Target: MTIREAILQKIRGYQFVSAPVTGKSNLYTDLGFDSLSFVGLLFQIEEEYGITFGIMEMELCLQVDNLIAMTERKVREQDGNHD
Starting binder: QVQLVESGGGLVQPGGSLRLSCAASGFTISSAVLAWFRQAPGKEREGVSWLSRSGRRRTYVDSVKDRFTISRHNANNTVYLQMNMLKPEDTAIYYCAALDLSPGGSRGSSDRYWGQGTQVTVSS

Computed backbone of the complex, before any changes:
């Protein structure tokens, strides 16, 4: 499963998410997230991939495509720095 | 039935400390992302601290970093907020919150749970 597919599946799995989820969706304004669920989603992704989101990076991740791209980038950087 | 009950609030002088407790029932806290929120008079409710399901990742809003510590005790199903070096601007109602991520996916629209709140007043 690609990172994109995994993240979309996580977002769609929340019981409060009722609107279609697309790459252009904003988690707060389109999908009903609040800071509890947003930080919760980021923590799930961090634990799954062994990455960490910085404070400035978190704000960029409110749009789904940006969250996916940031996750992909951090996983690539983690793999490149392994050792 | 899921329930979160806060306690430990009160009146404290600036520079003082308080420890808030949040007893959970109806779910296992290690299956949830746990958080503390606060609402000051005339302001919107804001997140203060979050704790991951594994307990290994904690985050805090900048205004409380290095003064507040979120923790939990899985055996008593309780989450805590240790508040040190309290300031008048920390005066608020503090709420315990949980995002329950238990397997199953059949829970209704209430994946997010909130306590009733406990008042913290820091008098200047």
């Amino acid at each position: 499963m690609t990172i994109r597919e995994a993240i979309l599946q996580k977002i769609r799995g929340y019981q409060f998410v009722s609107a279609p989820v697309t790459g252009k969706s904003n988690l707060y304004t389109d999908l009903g997230f609040d800071s509890l669920s947003f930080v919760g989603l980021l923590f799930q992704i961090e634990e799954e991939y062994g990455i960490t989101f910085g404070i400035m990076e978190m704000e960029l991740c409110l749009q789904v495509d940006n969250l996916i791209a940031m996750t992909e980038r951090k996983v690539r950087e983690q793999d490149g720095n392994h050792d | 039935q899921v329930q979160l009950v806060e306690s430990g609030g009160g009146l404290v002088q600036p520079g003082g400390s308080l420890r808030l407790s949040c007893a959970a029932s109806g779910f296992t806290i290690s299956s949830a992302v746990l958080a503390w929120f606060r609402q000051a008079p005339g302001k919107e409710r804001e997140g203060v601290s979050w704790l991951s399901r594994s307990g290994r990742r904690r985050t805090y809003v900048d205004s409380v970093k290095d003064r507040f510590t979120i923790s939990r005790h899985n055996a008593n199903n309780t989450v805590y907020l240790q508040m040190n070096m309290l300031k008048p601007e920390d005066t608020a109602i503090y709420y315990c919150a949980a995002l329950d991520l238990s397997p199953g996916g059949s829970r209704g629209s209430s994946d997010r749970y909130w306590g009733q709140g406990t008042q913290v007043t820091v008098s200047s």

Where does this nanobody meet its target, a bacterial carrier domain? It covers an oily patch formed by the target's Leu36, Val39, Phe43 and Met58, with acidic Asp34, Glu46 and Glu47 around it. From the binder, CDR3 brings Leu99, Leu101 and Arg112, while CDR2 brings Trp50, Ser52 and Arg57. Arg112 pairs with Asp34 and Arg57 with Glu46, both as salt bridges. Residues are numbered sequentially along each chain. Every structure and binding outcome here is a model's prediction, not an experimental finding.

## Candidate 1: the CDR3 loop

Would L99E+G105V+G108N+R112Y leave the binder binding the target any differently from the baseline, the starting design? Leu99 rests against the target's Tyr14, Leu36 and Ser37. Gly105 makes a backbone hydrogen bond to Gln15, and Gly108 only grazes that residue. Arg112 contacts Phe16, Asp34 and Leu36, with a salt bridge to Asp34.

Yes, far more weakly, by prediction, so the baseline stays. The model finds no settled pose, leaving no new contacts to read. One likely problem is Glu99, which puts a negative charge where Leu99 met oily Leu36.

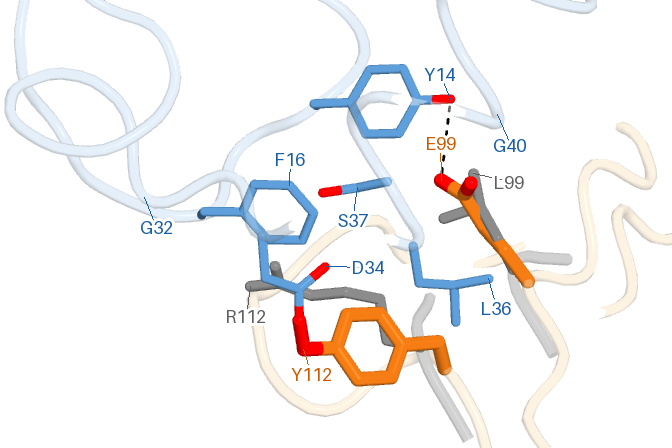
Close-up of R112Y and L99E, with the old side chains in gray, the new ones in orange and target residues including Tyr14, Asp34 and Leu36 in blue. Dashes in these pictures mark polar contacts in a single prediction; the discussion ignores those that don't recur across predictions.

## Candidate 2: CDR2 and Gly108

If we make L51F+S52Y+R58F+G108E, do we lose affinity? Ser52 sits against the target's Phe43, which Leu51 and Arg58 just brush. Gly108 lightly touches Gln15.

Yes, predicted affinity falls a long way, and the baseline is kept. Again no reliable pose emerges. Three bulky aromatic rings may be too much for this part of CDR2, though the substitutions are not separated here.

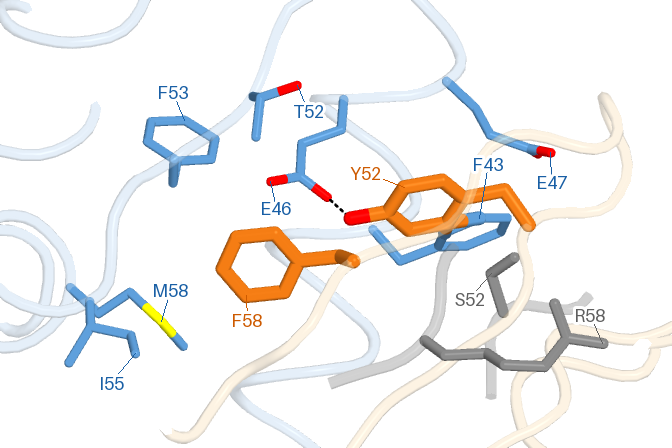
Close-up of S52Y and R58F, with the target's Phe43, Glu46 and Phe53 among the residues drawn.

## Candidate 3: Ser52 alone

How, does S52W change binding to the target? Small Ser52 lies against Phe43, at the center of the CDR2 contact.

It badly erodes predicted binding, so Ser52 remains. Trp52 leans on Glu46 instead, and the whole pose shifts. Val33 loses Gly40, Ser54 its hydrogen bond to Glu47, and Arg57 its contact with Phe43. The likely cause is size: the large ring seems to push the binder off its footing.

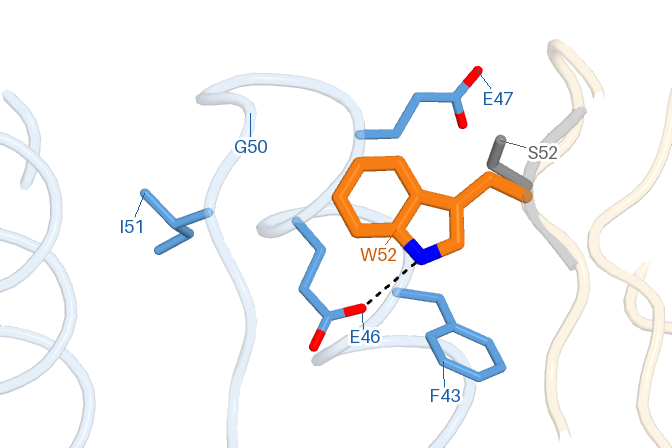
Close-up of S52W, with the old binder laid onto the new pose, near the target's Phe43, Glu46 and Glu47.

## Candidate 4: Leu101 and Arg112

For binding to the target, is the L101F+R112F variant an upgrade or a downgrade? Leu101 touches the target's Tyr14 and Gln44. Arg112 holds its salt bridge with Asp34 and also hydrogen-bonds to the backbone of Gly32.

A steep downgrade, the model predicts, and the baseline stands. No dependable pose is found. Phe112 cannot replace the positive charge facing Asp34, which probably contributes, but Phe101 may matter too.

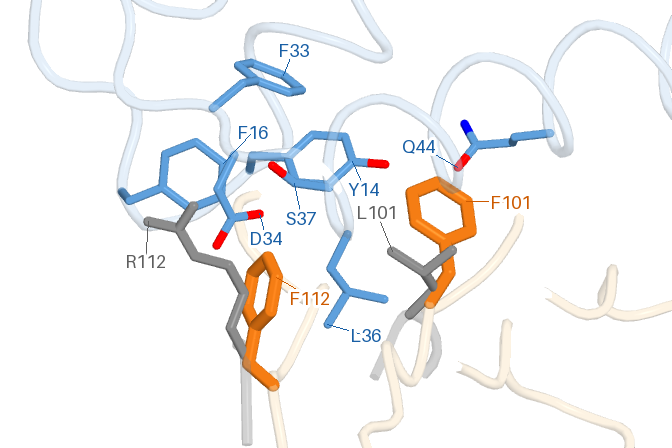
Close-up of R112F and L101F, with the target's Tyr14, Asp34, Leu36 and Gln44 among the residues drawn.

## Candidate 5: Tyr at 112, with quieter partners

Does the I29L+L34M+R107S+R112Y variant show enhanced affinity over the baseline? Ile29, Leu34 and Arg107 have no steady contact with the target, so Arg112, with its Asp34 salt bridge, is the main contact at stake.

No, predicted affinity is diminished, though less severely than in the candidates above, and the baseline holds. Tyr112 still meets Phe16, Asp34 and Leu36, and hydrogen-bonds to Asp34 and Ser37. What it lacks is a positive charge, a plausible reason for the drop. Leu99 also loses Tyr14, and Ala97 loses Leu36.

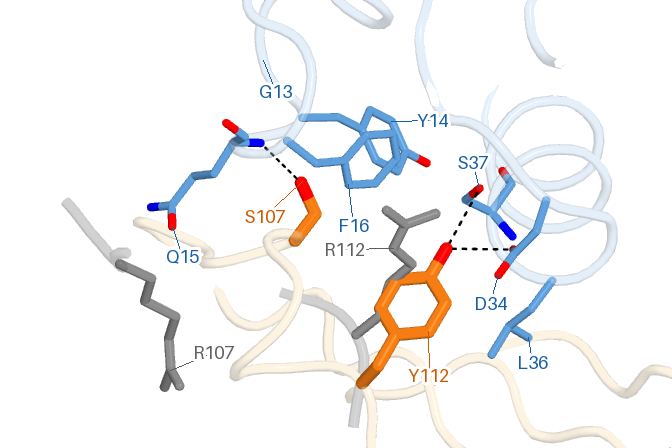
Close-up of R112Y and R107S, with the target's Gln15, Phe16, Asp34 and Ser37 among the residues drawn.

## Candidate 6: Thr59 and Ser110

Does T59V+S110P leave binding unchanged? Thr59, in CDR2, rests against the target's Phe43. Ser110, in CDR3, has no steady contact.

No, predicted binding goes up, and both substitutions carry forward into a new baseline. Val59 keeps Phe43 and adds Met58, while Pro110 reaches Tyr14. Arg53 gains a salt bridge with Glu47, although Ser54 and Asp111 each lose a hydrogen bond. Extra nonpolar contact is the likely benefit, but the two changes are not tested apart.

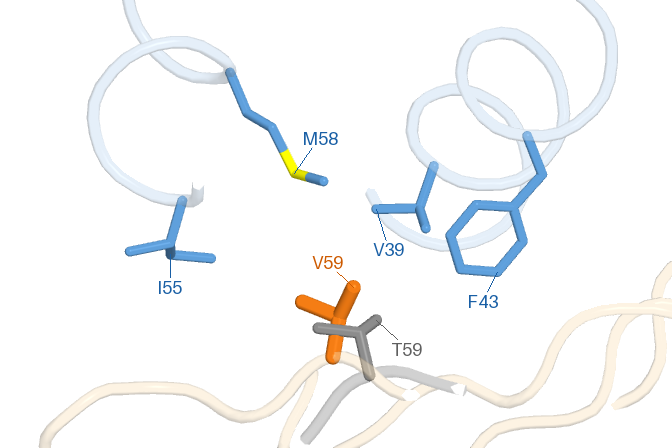
Close-up of T59V beside the target's Val39, Phe43, Ile55 and Met58.

## Candidate 7: charge and polarity in CDR3

Would L99S+R107K+P110K+R112E leave the binder binding any differently from the new baseline? Leu99 contacts Tyr14, Leu36 and Ser37, Pro110 contacts Tyr14, and Arg112 pairs with Asp34. Arg107 touches nothing steadily.

Yes, much more weakly, according to the model, so none of the four is kept. Ser99 retains only Leu36, and Lys110 has no steady contact. Glu112 now sits near Asp34, where like charges should repel.

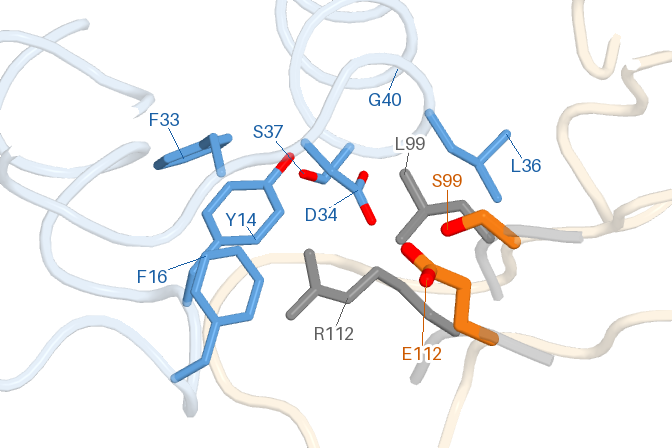
Close-up of R112E and L99S, with the target's Tyr14, Asp34 and Leu36 among the residues drawn.

## Candidate 8: Arg57 and three CDR3 sites

If we make R57G+L99Y+L101A+P110L, do we lose affinity? Arg57 touches Phe43, forms a salt bridge with Glu46 and hydrogen-bonds to the backbone of Phe53. Leu99 covers Tyr14, Leu36 and Ser37, Leu101 meets Gln44, and Pro110 meets Tyr14.

Yes, a large loss is predicted, and the baseline is unchanged. The model settles on no pose. Gly57 has no side chain to answer Glu46, one likely weakness among four changes.

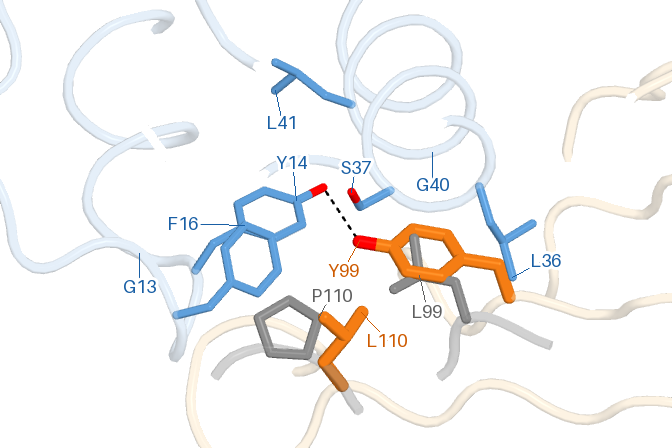
Close-up of L99Y and P110L, with the target's Tyr14, Leu36 and Ser37 among the residues drawn.

## Candidate 9: Asp111 alone

How does D111R change binding to the target, in brief? In the current baseline, Asp111 has no steady contact.

It boosts predicted binding, and Arg111 joins the baseline. Yet Arg111 makes no steady contact either, so the contacts do not explain the gain. Swapping a negative charge for a positive one may simply suit a target that is acidic overall.

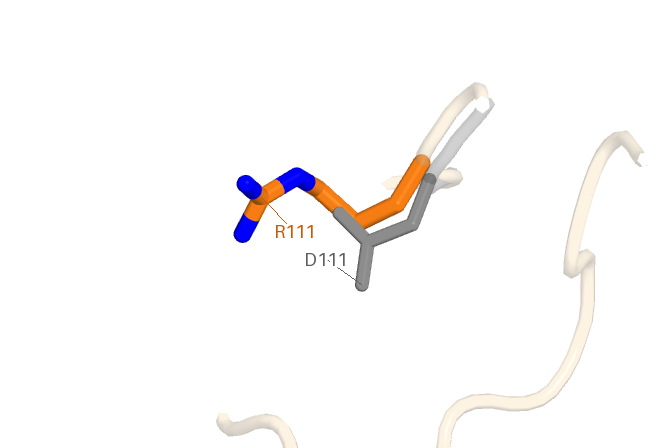
Close-up of D111R, where no target residue is close enough to be drawn.

## Candidate 10: Ser109 and Arg112

Is the S109V+R112G variant an upgrade or a downgrade for binding to the target? Ser109 skims Gly13, Tyr14 and Gln15. Arg112 keeps its Asp34 salt bridge and now also hydrogen-bonds to Ser37.

A downgrade, and a large one by prediction, so the baseline stays. Val109 settles against Gln15, but Gly112 just grazes Leu36. Losing the whole arginine side chain, charge included, is the likelier cause. Trp50 also gives up its hydrogen bond to the backbone of Ser35.

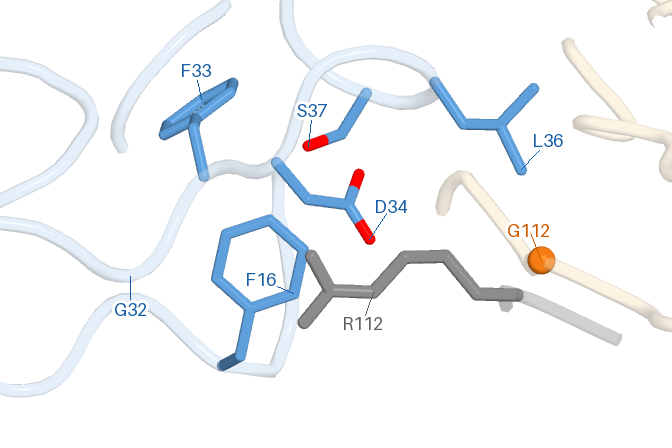
Close-up of R112G, with the target's Phe16, Gly32, Asp34 and Leu36 among the residues drawn.

## Candidate 11: both loops at once

Does the S54Y+R57T+L99I+R112V variant show enhanced affinity over the baseline? Ser54 lightly touches Glu47. Arg57 pairs with Glu46 and Arg112 with Asp34, while Leu99 covers Tyr14, Leu36 and Ser37.

No, it is predicted to be greatly diminished, and nothing carries forward. No trustworthy pose appears. Two arginines that face acidic residues become uncharged together, which probably hurts.

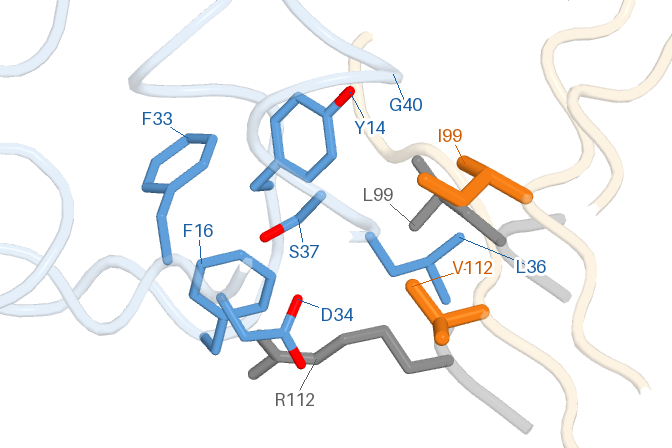
Close-up of R112V and L99I, with the target's Tyr14, Asp34 and Leu36 among the residues drawn.

## Candidate 12: three loops

Does V33P+L51F+R57Y+R112W leave binding unchanged? Val33, in CDR1, rests on Gly40 and Phe43, and Leu51 brushes Phe43. Arg57 and Arg112 hold their salt bridges with Glu46 and Asp34.

No, predicted binding goes down sharply, and the baseline remains. The pose is unresolved. Tyr57 and Trp112 offer aromatic surface but no positive charge, which likely matters beside two acids.

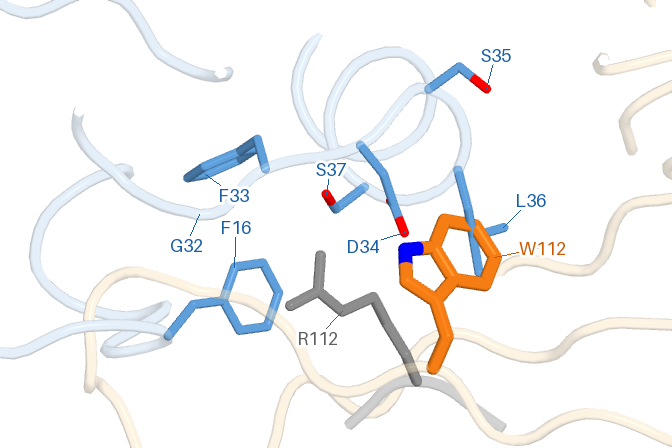
Close-up of R112W, with the variant laid onto the earlier design's pose, near the target's Phe16, Asp34 and Leu36.

## Candidate 13: Ser54 and CDR3

Would S54K+A98W+L101S+R112I leave the binder binding any differently from the baseline? Ser54 skims Glu47, Ala98 skims Leu36, and Leu101 rests against Gln44. Arg112 pairs with Asp34.

Yes, far more weakly, the model predicts, so all four are dropped. No clear pose results. Lys54 brings a positive charge near Glu47, but Ile112 removes the one facing Asp34, a probable part of the loss.

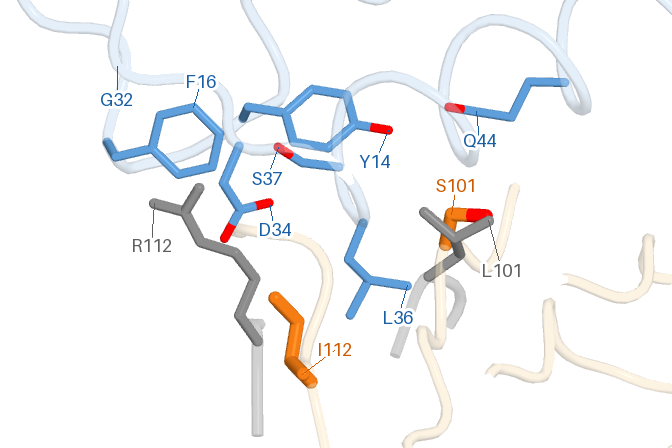
Close-up of R112I and L101S, with the target's Tyr14, Asp34, Leu36 and Gln44 among the residues drawn.

## Candidate 14: Arg53 and three light-contact sites

If we make R53W+R58S+R107L+S109G, do we lose affinity? Arg53 only just reaches Glu47, and Ser109 skims Gly13, Tyr14 and Gln15. Arg58 and Arg107 have no steady contact.

No, we gain it, by prediction, and all four substitutions enter the baseline. Trp53 now lies against Phe43, Gln44 and Glu47. Its broad aromatic surface probably helps beside Phe43, though the other three changes cannot be ruled out as contributors.

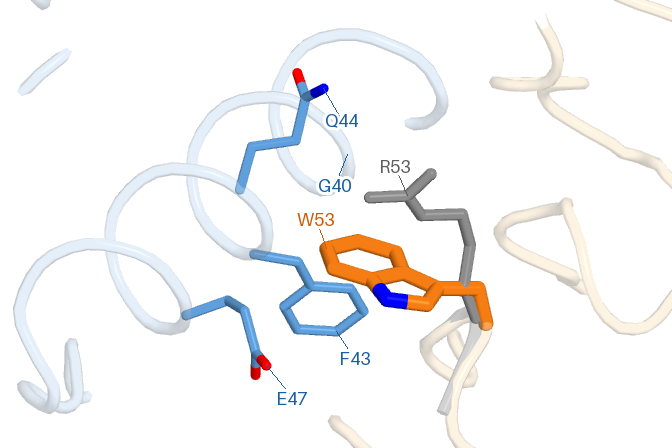
Close-up of R53W beside the target's Gly40, Phe43, Gln44 and Glu47.

## Candidate 15: Leu101 and Arg112 again

How does L101Q+R112L change binding to the target, briefly put? Leu101 contacts Gln44. Arg112 contacts Phe16 and Leu36, and forms a salt bridge with Asp34.

It strongly erodes predicted binding, and the baseline stays. Leu112 keeps Leu36 but not Phe16 or Asp34, and Gln101 has only faint contacts. The missing positive charge is again a likely factor.

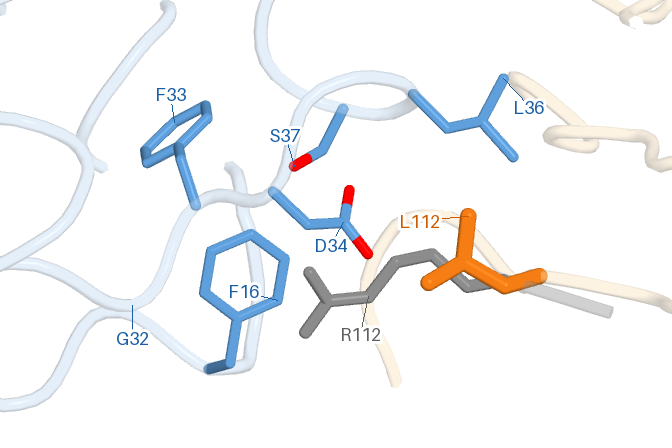
Close-up of R112L, with the target's Phe16, Asp34, Leu36 and Ser37 among the residues drawn.

## Candidate 16: Arg57 and Pro110

Is the R57N+P110S variant an upgrade or a downgrade for binding to the target? Arg57 touches Phe43, pairs with Glu46 and hydrogen-bonds to the backbone of Phe53. Pro110 lies against Tyr14.

A downgrade, predicted to be large, so both residues stay as they were. Asn57 keeps Phe43 but loses Glu46 and Phe53, while Ser110 still meets Tyr14. The lost charge at 57 is the likelier cause.

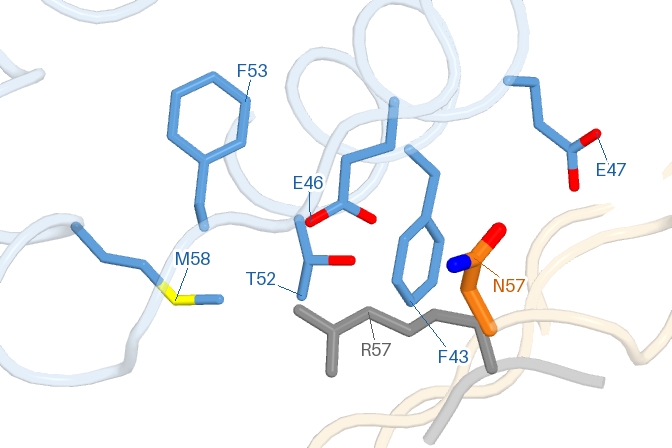
Close-up of R57N, with the target's Phe43, Glu46 and Phe53 among the residues drawn.

## What does this target want from a binder?

The best design overall is the baseline left by R53W+R58S+R107L+S109G, which also carries T59V, S110P and D111R. It is predicted to bind far more strongly than the starting design.

Final binder: QVQLVESGGGLVQPGGSLRLSCAASGFTISSAVLAWFRQAPGKEREGVSWLSWSGRRSVYVDSVKDRFTISRHNANNTVYLQMNMLKPEDTAIYYCAALDLSPGGSLGGPRRYWGQGTQVTVSS

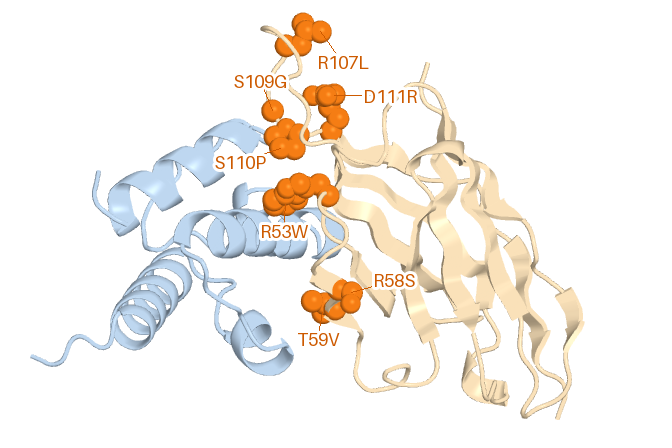
The whole final complex, with the target in pale blue, the binder in pale orange and the side chains that differ from the start as orange spheres.

The predictions favor arginine at 112, facing Asp34. Aromatic, aliphatic, acidic and glycine replacements all score worse, though always alongside other changes. Arginine at 57, facing Glu46, looks similarly valuable, with the same caveat.

Around Phe43, they favor a small residue at 52, since tryptophan there does harm on its own. Nearby, Trp53 and Val59 add nonpolar contact, in variants that improve as a whole. Leucine at 99 and 101 is the safest choice against Tyr14, Leu36 and Gln44, although no replacement is tested alone. Pro110 arrives in a successful pair, and the variants that replace it do worse.

What should a designer avoid? Negative charge near Asp34, loss of the arginines that face acids, and bulk at 52. Arg111 helps by itself, but why remains open.